User: How does a small helical binder grip a surface that mixes greasy side chains with polar and charged ones? The target is a STAS domain-containing protein from Bacteroidota.

Target sequence: MALTITRQENTFKVEGQLNTATVSNFKTHLVLMLNCLSQITIDIDKVSKIDTSGLDAIKTLYNNAKAWNKHFAIVGEGCKDIYEELRLTSV

Starting 77-residue minibinder: DNAERFKSLAKILEKQLAKMIEEAQNDEERKEYIKKNLKILRSSFKEILKEGKFSKEEREYIKEMLKMIEEALEALA

Backbone model:
């Protein structure tokens, strides 16, 4: 059930599962930080599972970053699959 | 502009915090999860204020949001 977010500068290391139980806090935290920072990198290396709600949250963050002219990147194991699944480009 | 966006974010955060507090009343495991994430969010806002390339008005909204988070943590204590 738990998801942990740890910040190091503009990189947010996410650990646990991204699902309907954790996604609201994930979106709230990163939307706020995206508005305060020039860029955000999400490191998913320790994320064990991402369901449809988690993917939608990531797409929302990407779209917000694009609309707000902010840099947004996903790094860590499995990020290529997320880019392909959601048809994202690095910004 | 940025100040109006921060004002809107503060209103959104206020609503989300109220919802989180309500959820915490119904589920002790959910309460601990919310407290943990709010502590992390509090730390992020404190760091961002120190890094500080904000206008005076933007800083006031960030401080307002930080105060809301601190009050929510006290309510959940």
């Amino acid at each position: 059930m738990a998801l942990t977010i740890t910040r190091q500068e503009n990189t947010f290391k996410v650990e646990g599962q991204l699902n309907t139980a954790t996604v609201s806090n994930f979106k709230t935290h990163l939307v706020l930080m995206l508005n305060c920072l020039s860029q955000i990198t999400i490191d998913i290396d320790k994320v064990s599972k991402i369901d449809t709600s988690g993917l939608d949250a990531i797409k929302t963050l990407y779209n917000n970053a694009k609309a707000w002219n902010k840099h947004f990147a996903i790094v860590g194991e499995g990020c290529k699959d997320i880019y392909e699944e959601l048809r994202l480009t690095s910004v | 502009d940025n100040a109006e966006r921060f004002k809107s974010l503060a209103k959104i955060l206020e609503k989300q915090l109220a919802k989180m507090i309500e959820e915490a009343q119904n589920d002790e495991e959910r309460k601990e999860y919310i407290k943990k994430n709010l502590k992390i969010l509090r730390s992020s806002f404190k760091e961002i204020l120190k890094e500080g390339k904000f206008s005076k008005e933007e800083r006031e909204y960030i401080k307002e949001m930080l105060k809301m988070i601190e009050e929510a943590l006290e309510a959940l204590a």

Advisor: It has to cover the hydrophobic groups while finding partners for the polar ones it shields from water. Here a target helix presents L32, M33 and C36 between H29 and N35, and a nearby strand adds R7. All structures and binding outcomes that follow are computed, and only experiments could confirm them.

User: In the binder's first helix, R5 hydrogen-bonds to target N35 and lies against W68. In its second, R30 bonds to the backbone of target A21. True or false: R5→D with R30→Y would outperform the starting design.

Advisor: False, it is predicted to underperform, and no reliable bound arrangement emerges. Losing two long hydrogen-bond donors may be the cause, but neither substitution can be blamed alone.

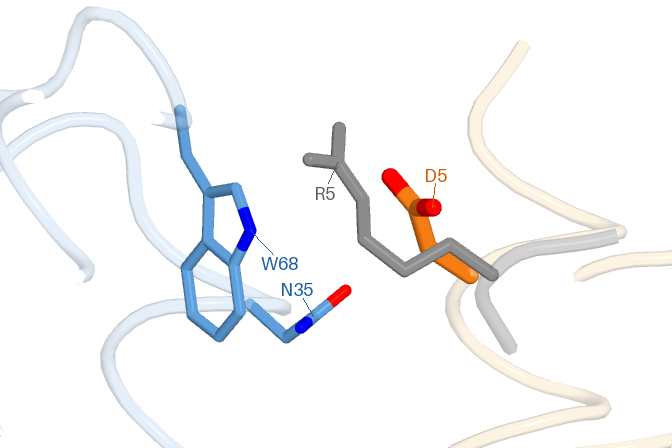
Binder R5→D near target N35 and W68, with the old side chain gray, the new one orange and target residues blue. The close-ups each come from a single predicted structure, whose polar contacts are dashed; the text follows the consensus of the predictions, so the two can differ.

User: In the second helix, N37 grazes target L3 and N25, while S44 bonds to target H29 and contacts M33. What is expected of N37→L with S44→D?

Advisor: Likely improved binding, so this design becomes the current lead. Binder L37 rests against target N25, and D44 keeps serine's contacts while adding target R7. Binder Y33 also gains a bond to the backbone of target L3. A carboxylate near arginine plausibly helps, though either substitution could contribute.

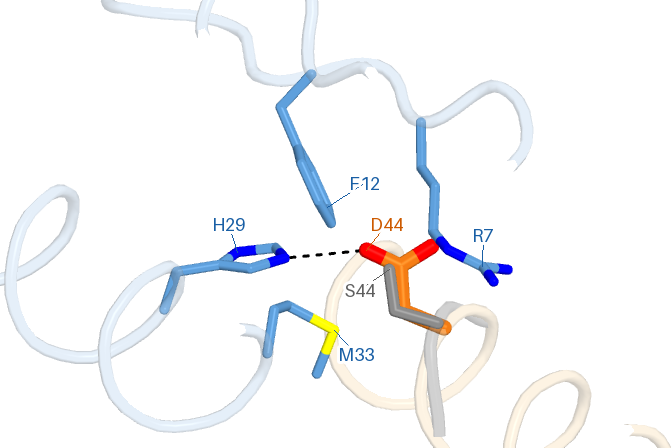
Binder S44→D with target R7, F12, H29 and M33.

User: Binder R5 still touches target N35 and W68, close to the like-charged K70. R5→S: keep or toss?

Advisor: Toss; predicted binding worsens. Serine preserves the bond to N35 but loses the packing against N35 and W68, which apparently outweighs any relief from repulsion.

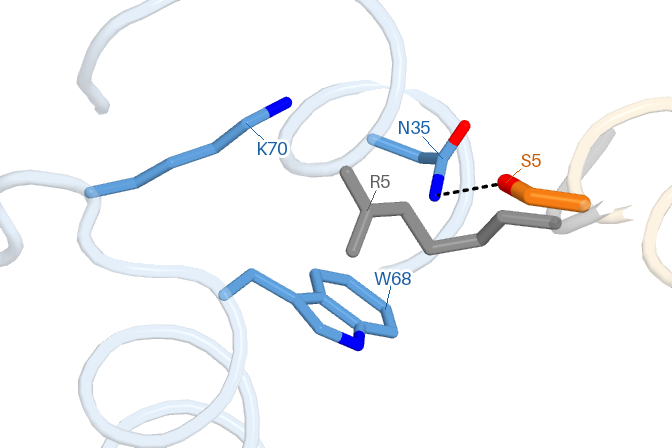
Binder R5→S with target N35, W68 and K70.

User: I62, in the third helix, only brushes target C36. Is I62→L likely to harm binding?

Advisor: No, it is likely neutral, and the lead stays. Leucine brushes C36 too, as might be expected of a similar side chain at the margin.

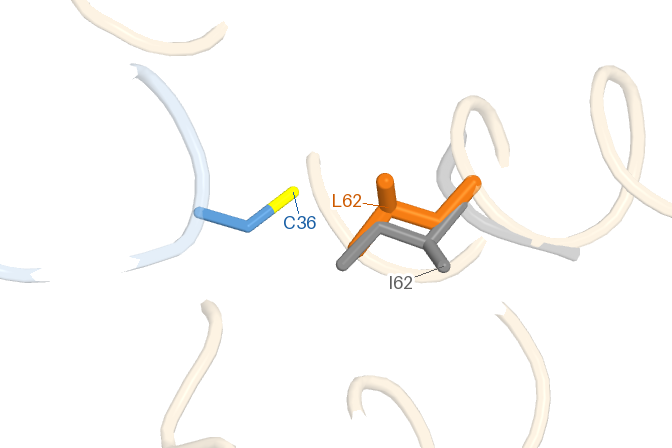
Binder I62→L with target C36.

User: First-helix Q16 bonds to target S24 and N25 and leans on T28. True or false: Q16→E, with R5→G removing the side chain beside target N35 and W68, would beat the current lead.

Advisor: False, it is predicted to fall far behind. G5 makes no lasting contact, and E16 retains S24 and T28 but loses N25. Glycine may also loosen the helix; the two effects cannot be separated.

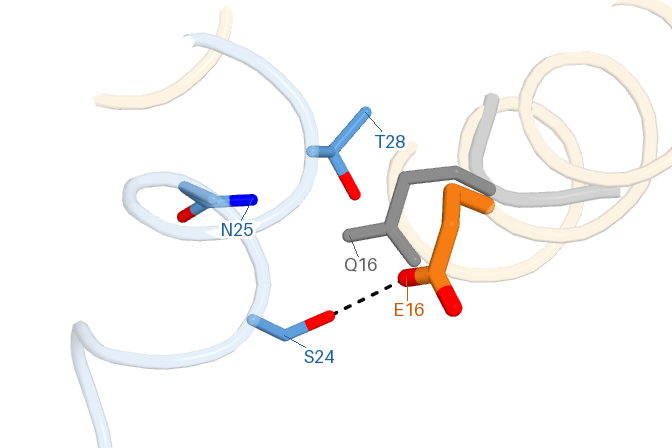
Binder Q16→E with target S24, N25 and T28.

User: What binding outcome is expected from Q16→D alone, at that same contact with target S24, N25 and T28?

Advisor: Likely impaired. Aspartate bonds only to T28. Glutamine's length and its ability to both donate and accept hydrogen bonds probably suit this polar patch better.

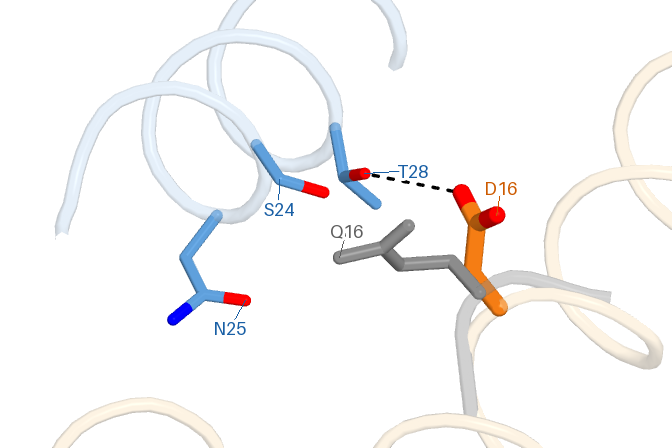
Binder Q16→D with target S24, N25 and T28.

User: Second-helix I48 nestles against target M33, C36 and L37. Keep or toss I48→W?

Advisor: Toss; predicted binding is far worse, and the binder cannot be placed with confidence. The indole is probably too bulky for this hydrophobic spot.

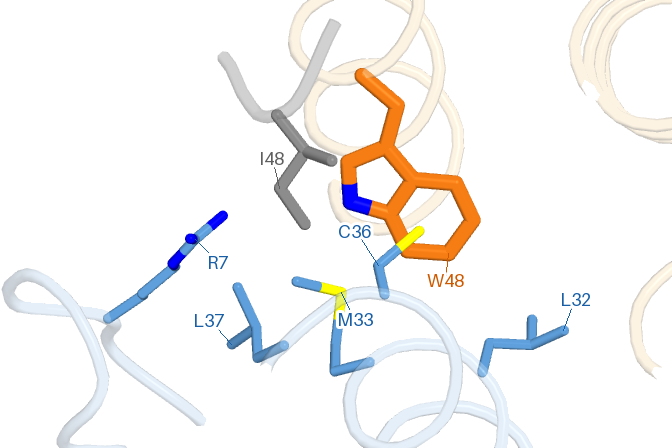
Binder I48→W with target R7, L32, M33, C36 and L37.

User: Second-helix I40 skims target I5 and H29. Is I40→R likely to be harmful alongside R5→K, at the contact with target N35 and W68?

Advisor: No, the pair is likely neutral and is not carried forward. K5 holds N35 but loses W68, binder F6 slips off N35, and R40 bonds to target T6. Gains may offset losses, or both substitutions may be mild.

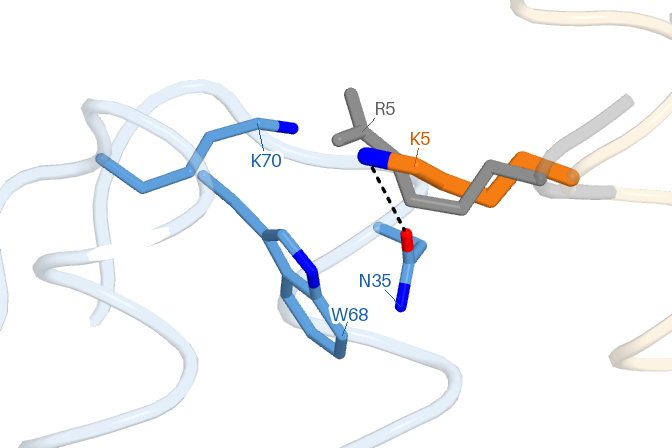
Binder R5→K with target N35, W68 and K70.

User: Second-helix Y33 touches target A2 and bonds to the L3 backbone, while D44 meets target R7, H29 and M33. True or false: Y33→H with D44→V would outperform the lead.

Advisor: False, it should do far worse, with no dependable binding geometry. Histidine has less reach than tyrosine and valine's side chain cannot hydrogen-bond, so either could be responsible.

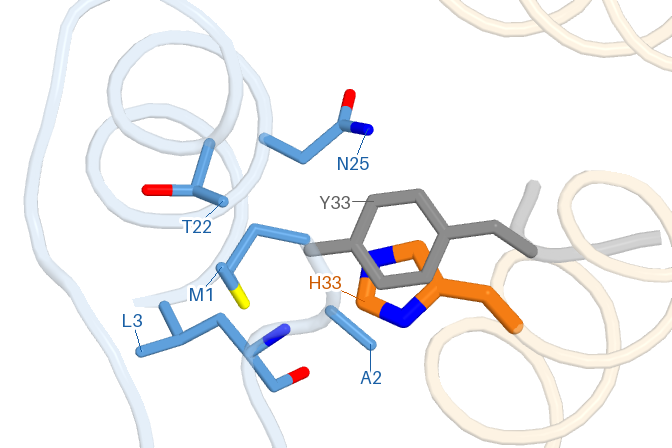
Binder Y33→H with target M1, A2, L3, T22 and N25.

User: First-helix M20 makes only glancing contact with target N25. How is M20→Q expected to compare?

Advisor: Binding is likely much improved, making this the current lead. Q20 still only grazes N25. Elsewhere, binder L9 gains target V31 and binder Q16 bonds to target T28, while binder L41 loses target L32. An amide may suit this polar edge, but the contacts do not explain so large a gain.

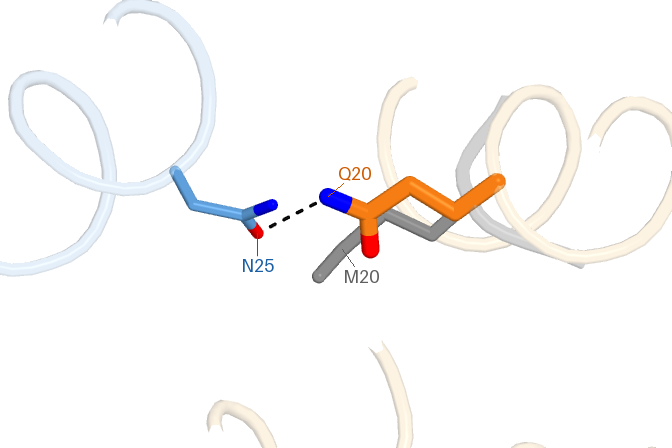
Binder M20→Q with target N25.

User: First-helix I12 has no persistent contact with the target. I12→F: keep or toss?

Advisor: Toss; modelled binding worsens. The ring reaches target T28 and V31, and binder L41 regains target L32. However, binder L9 loses V31, and Q16 loses its bonds to target S24 and T28. The new contact seems to displace more useful ones.

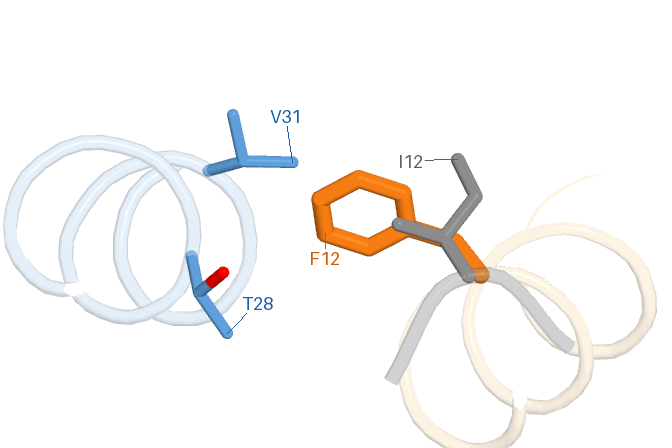
Binder I12→F with target T28 and V31.

User: Second-helix E47 forms a salt bridge with target R7. Is E47→K likely to be harmful?

Advisor: Yes, likely harmful. Lysine scarcely meets R7, and binder I48 also loses contact with that arginine. Repulsion between the positive charges is a reasonable explanation.

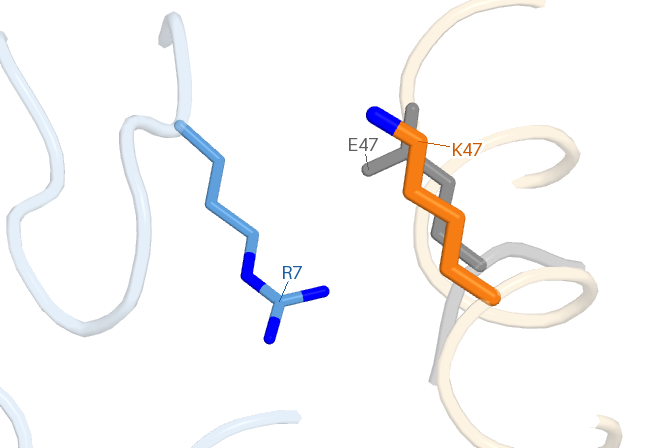
Binder E47→K with target R7.

User: D44 contacts target R7 and M33 and bonds to H29. True or false: reverting it with D44→S would beat the lead.

Advisor: False, predicted binding drops sharply. Serine retains only M33, and binder I48 loses target R7. This single substitution suggests that aspartate mattered in the earlier paired gain, although it does not reveal what binder L37 contributes.

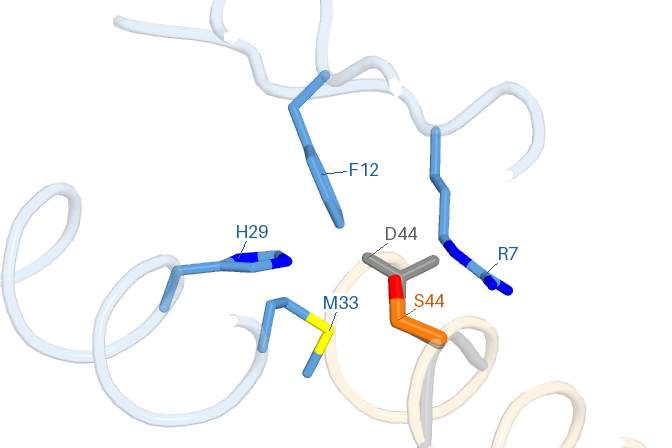
Binder D44→S with target R7, F12, H29 and M33.

User: Second-helix F45 lies against target L32 and M33. What is the expected outcome of F45→L?

Advisor: Likely improved, and this becomes the current lead. L45 touches only M33, but binder Y33, I40 and L41 pick up target T22, H29 and L32, respectively. Binder L13 loses target L32, and the bonds from binder Q16 to target S24 and from Y33 to target L3 disappear. The smaller side chain may let the helix settle more comfortably.

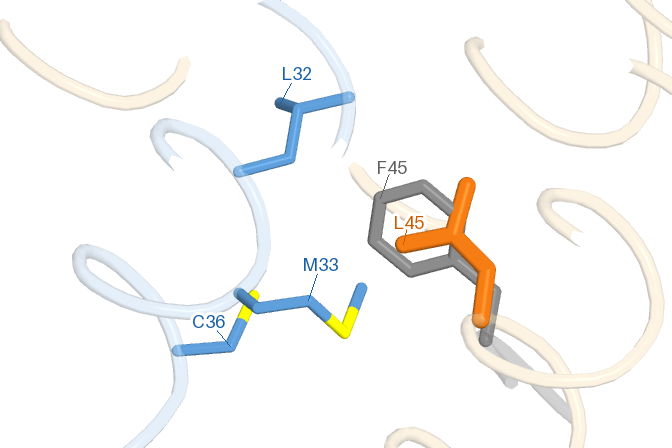
Binder F45→L with target L32, M33 and C36.

User: In this lead, D44 still sits among target R7, H29 and M33. Keep or toss D44→Y?

Advisor: Toss; binding is predicted to be much poorer, and no convincing complex emerges. A large, uncharged ring probably fits neither the space nor its polar neighbors.

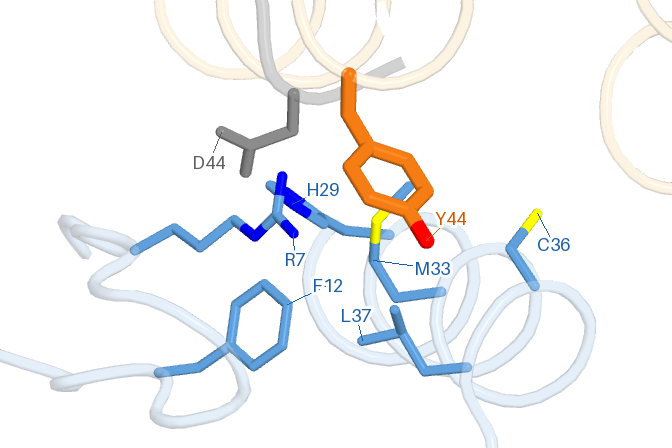
Binder D44→Y with target R7, F12, H29, M33, C36 and L37.

User: N2, at the start of the first helix, has no regular target partner. Would N2→M hurt binding?

Advisor: No, it is likely neutral, so the lead is unchanged. M2 bonds to target N35 through its backbone, which suggests that the side chain matters little.

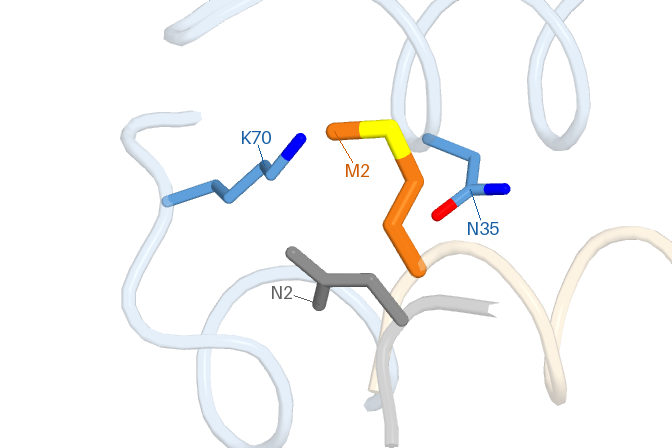
Binder N2→M with target N35 and K70.

User: Second-helix L41 presses against target H29 and L32. True or false: L41→G would outperform the lead.

Advisor: False, it is expected to do far worse. Glycine hardly reaches H29, and binder Y33 and I40 lose target T22 and H29. Binder L45 gains target L32 and Y33 regains its backbone bond, but these presumably cannot offset a cavity and a floppier helix.

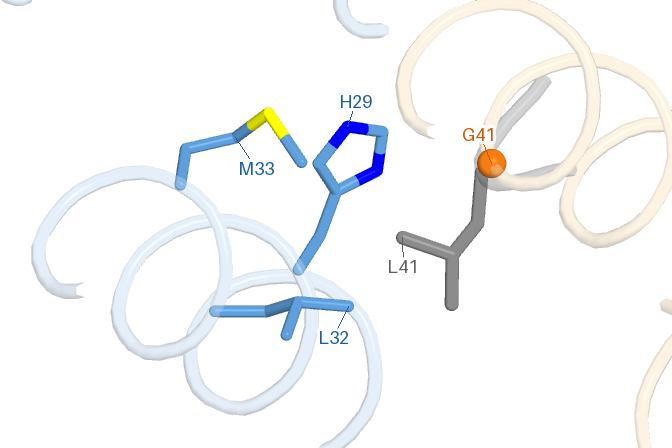
Binder L41→G with target H29, L32 and M33.

User: What is expected of D44→E, at the contact with target R7, H29 and M33?

Advisor: Likely severely impaired binding. Glutamate still bonds to H29 and touches R7, even bonding to its backbone, but loses M33. Binder Y33, I40 and L41 shed the contacts gained with F45→L, while older ones return. The charge is unchanged, so the extra methylene probably nudges the helix out of position.

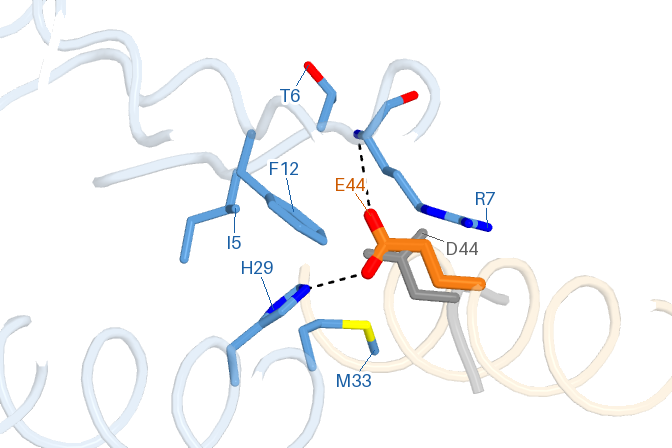
Binder D44→E with target I5, T6, R7, F12, H29 and M33.

User: E47 still pairs with target R7. Keep or toss E47→V?

Advisor: Either; predicted binding is about the same, and the lead retains glutamate. Valine only skims R7, and binder E51 loses its own salt bridge there. Binder Y33 gains a bond to the backbone of target T22, and binder L37 reaches target I5. The bridges appear dispensable or compensated, so lysine's penalty probably came from its positive charge.

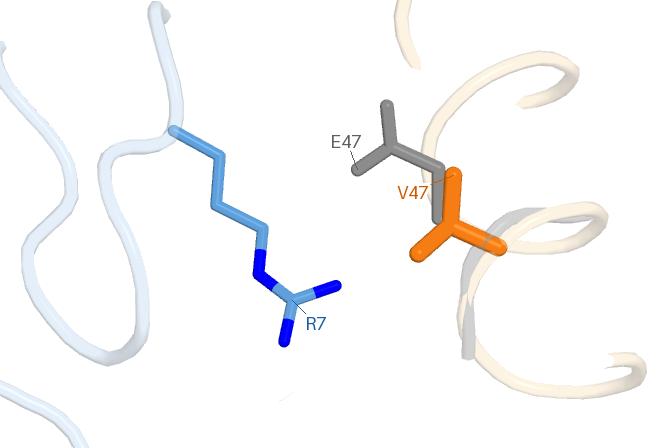
Binder E47→V with target R7.

User: Which design is best overall?

Advisor: The one carrying M20→Q, N37→L, S44→D and F45→L. It is predicted to bind far better than the start, with a confidently modelled interface in which binder Q20 now hydrogen-bonds to target N25.

Final sequence: DNAERFKSLAKILEKQLAKQIEEAQNDEERKEYIKKLLKILRSDLKEILKEGKFSKEEREYIKEMLKMIEEALEALA

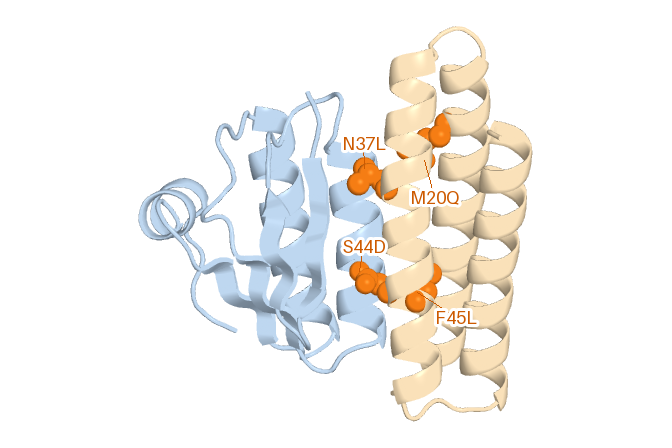
The final complex, with the target pale blue, the binder pale orange and side chains that differ from the start as orange spheres.

User: What does this target want from a binder?

Advisor: The predictions favor medium-sized aliphatic side chains, binder L41, L45 and I48, over the target's H29, L32, M33, C36 and L37. Beside them, binder position 44 favors aspartate, which touches target R7 and M33 while bonding to H29. Serine, tyrosine and even glutamate fare far worse.

Along the binder's first helix, they favor glutamines at 16 and 20 facing target S24, N25 and T28, and a long side chain such as arginine at 5, against target N35 and W68. Binder positions 2 and 62 tolerate the substitutions tried, and 47 accepts glutamate or valine.

They disfavor bulky rings at binder positions 12 and 48, glycine at 41, short side chains at 5 and 16, and a positive charge at 47, facing target R7.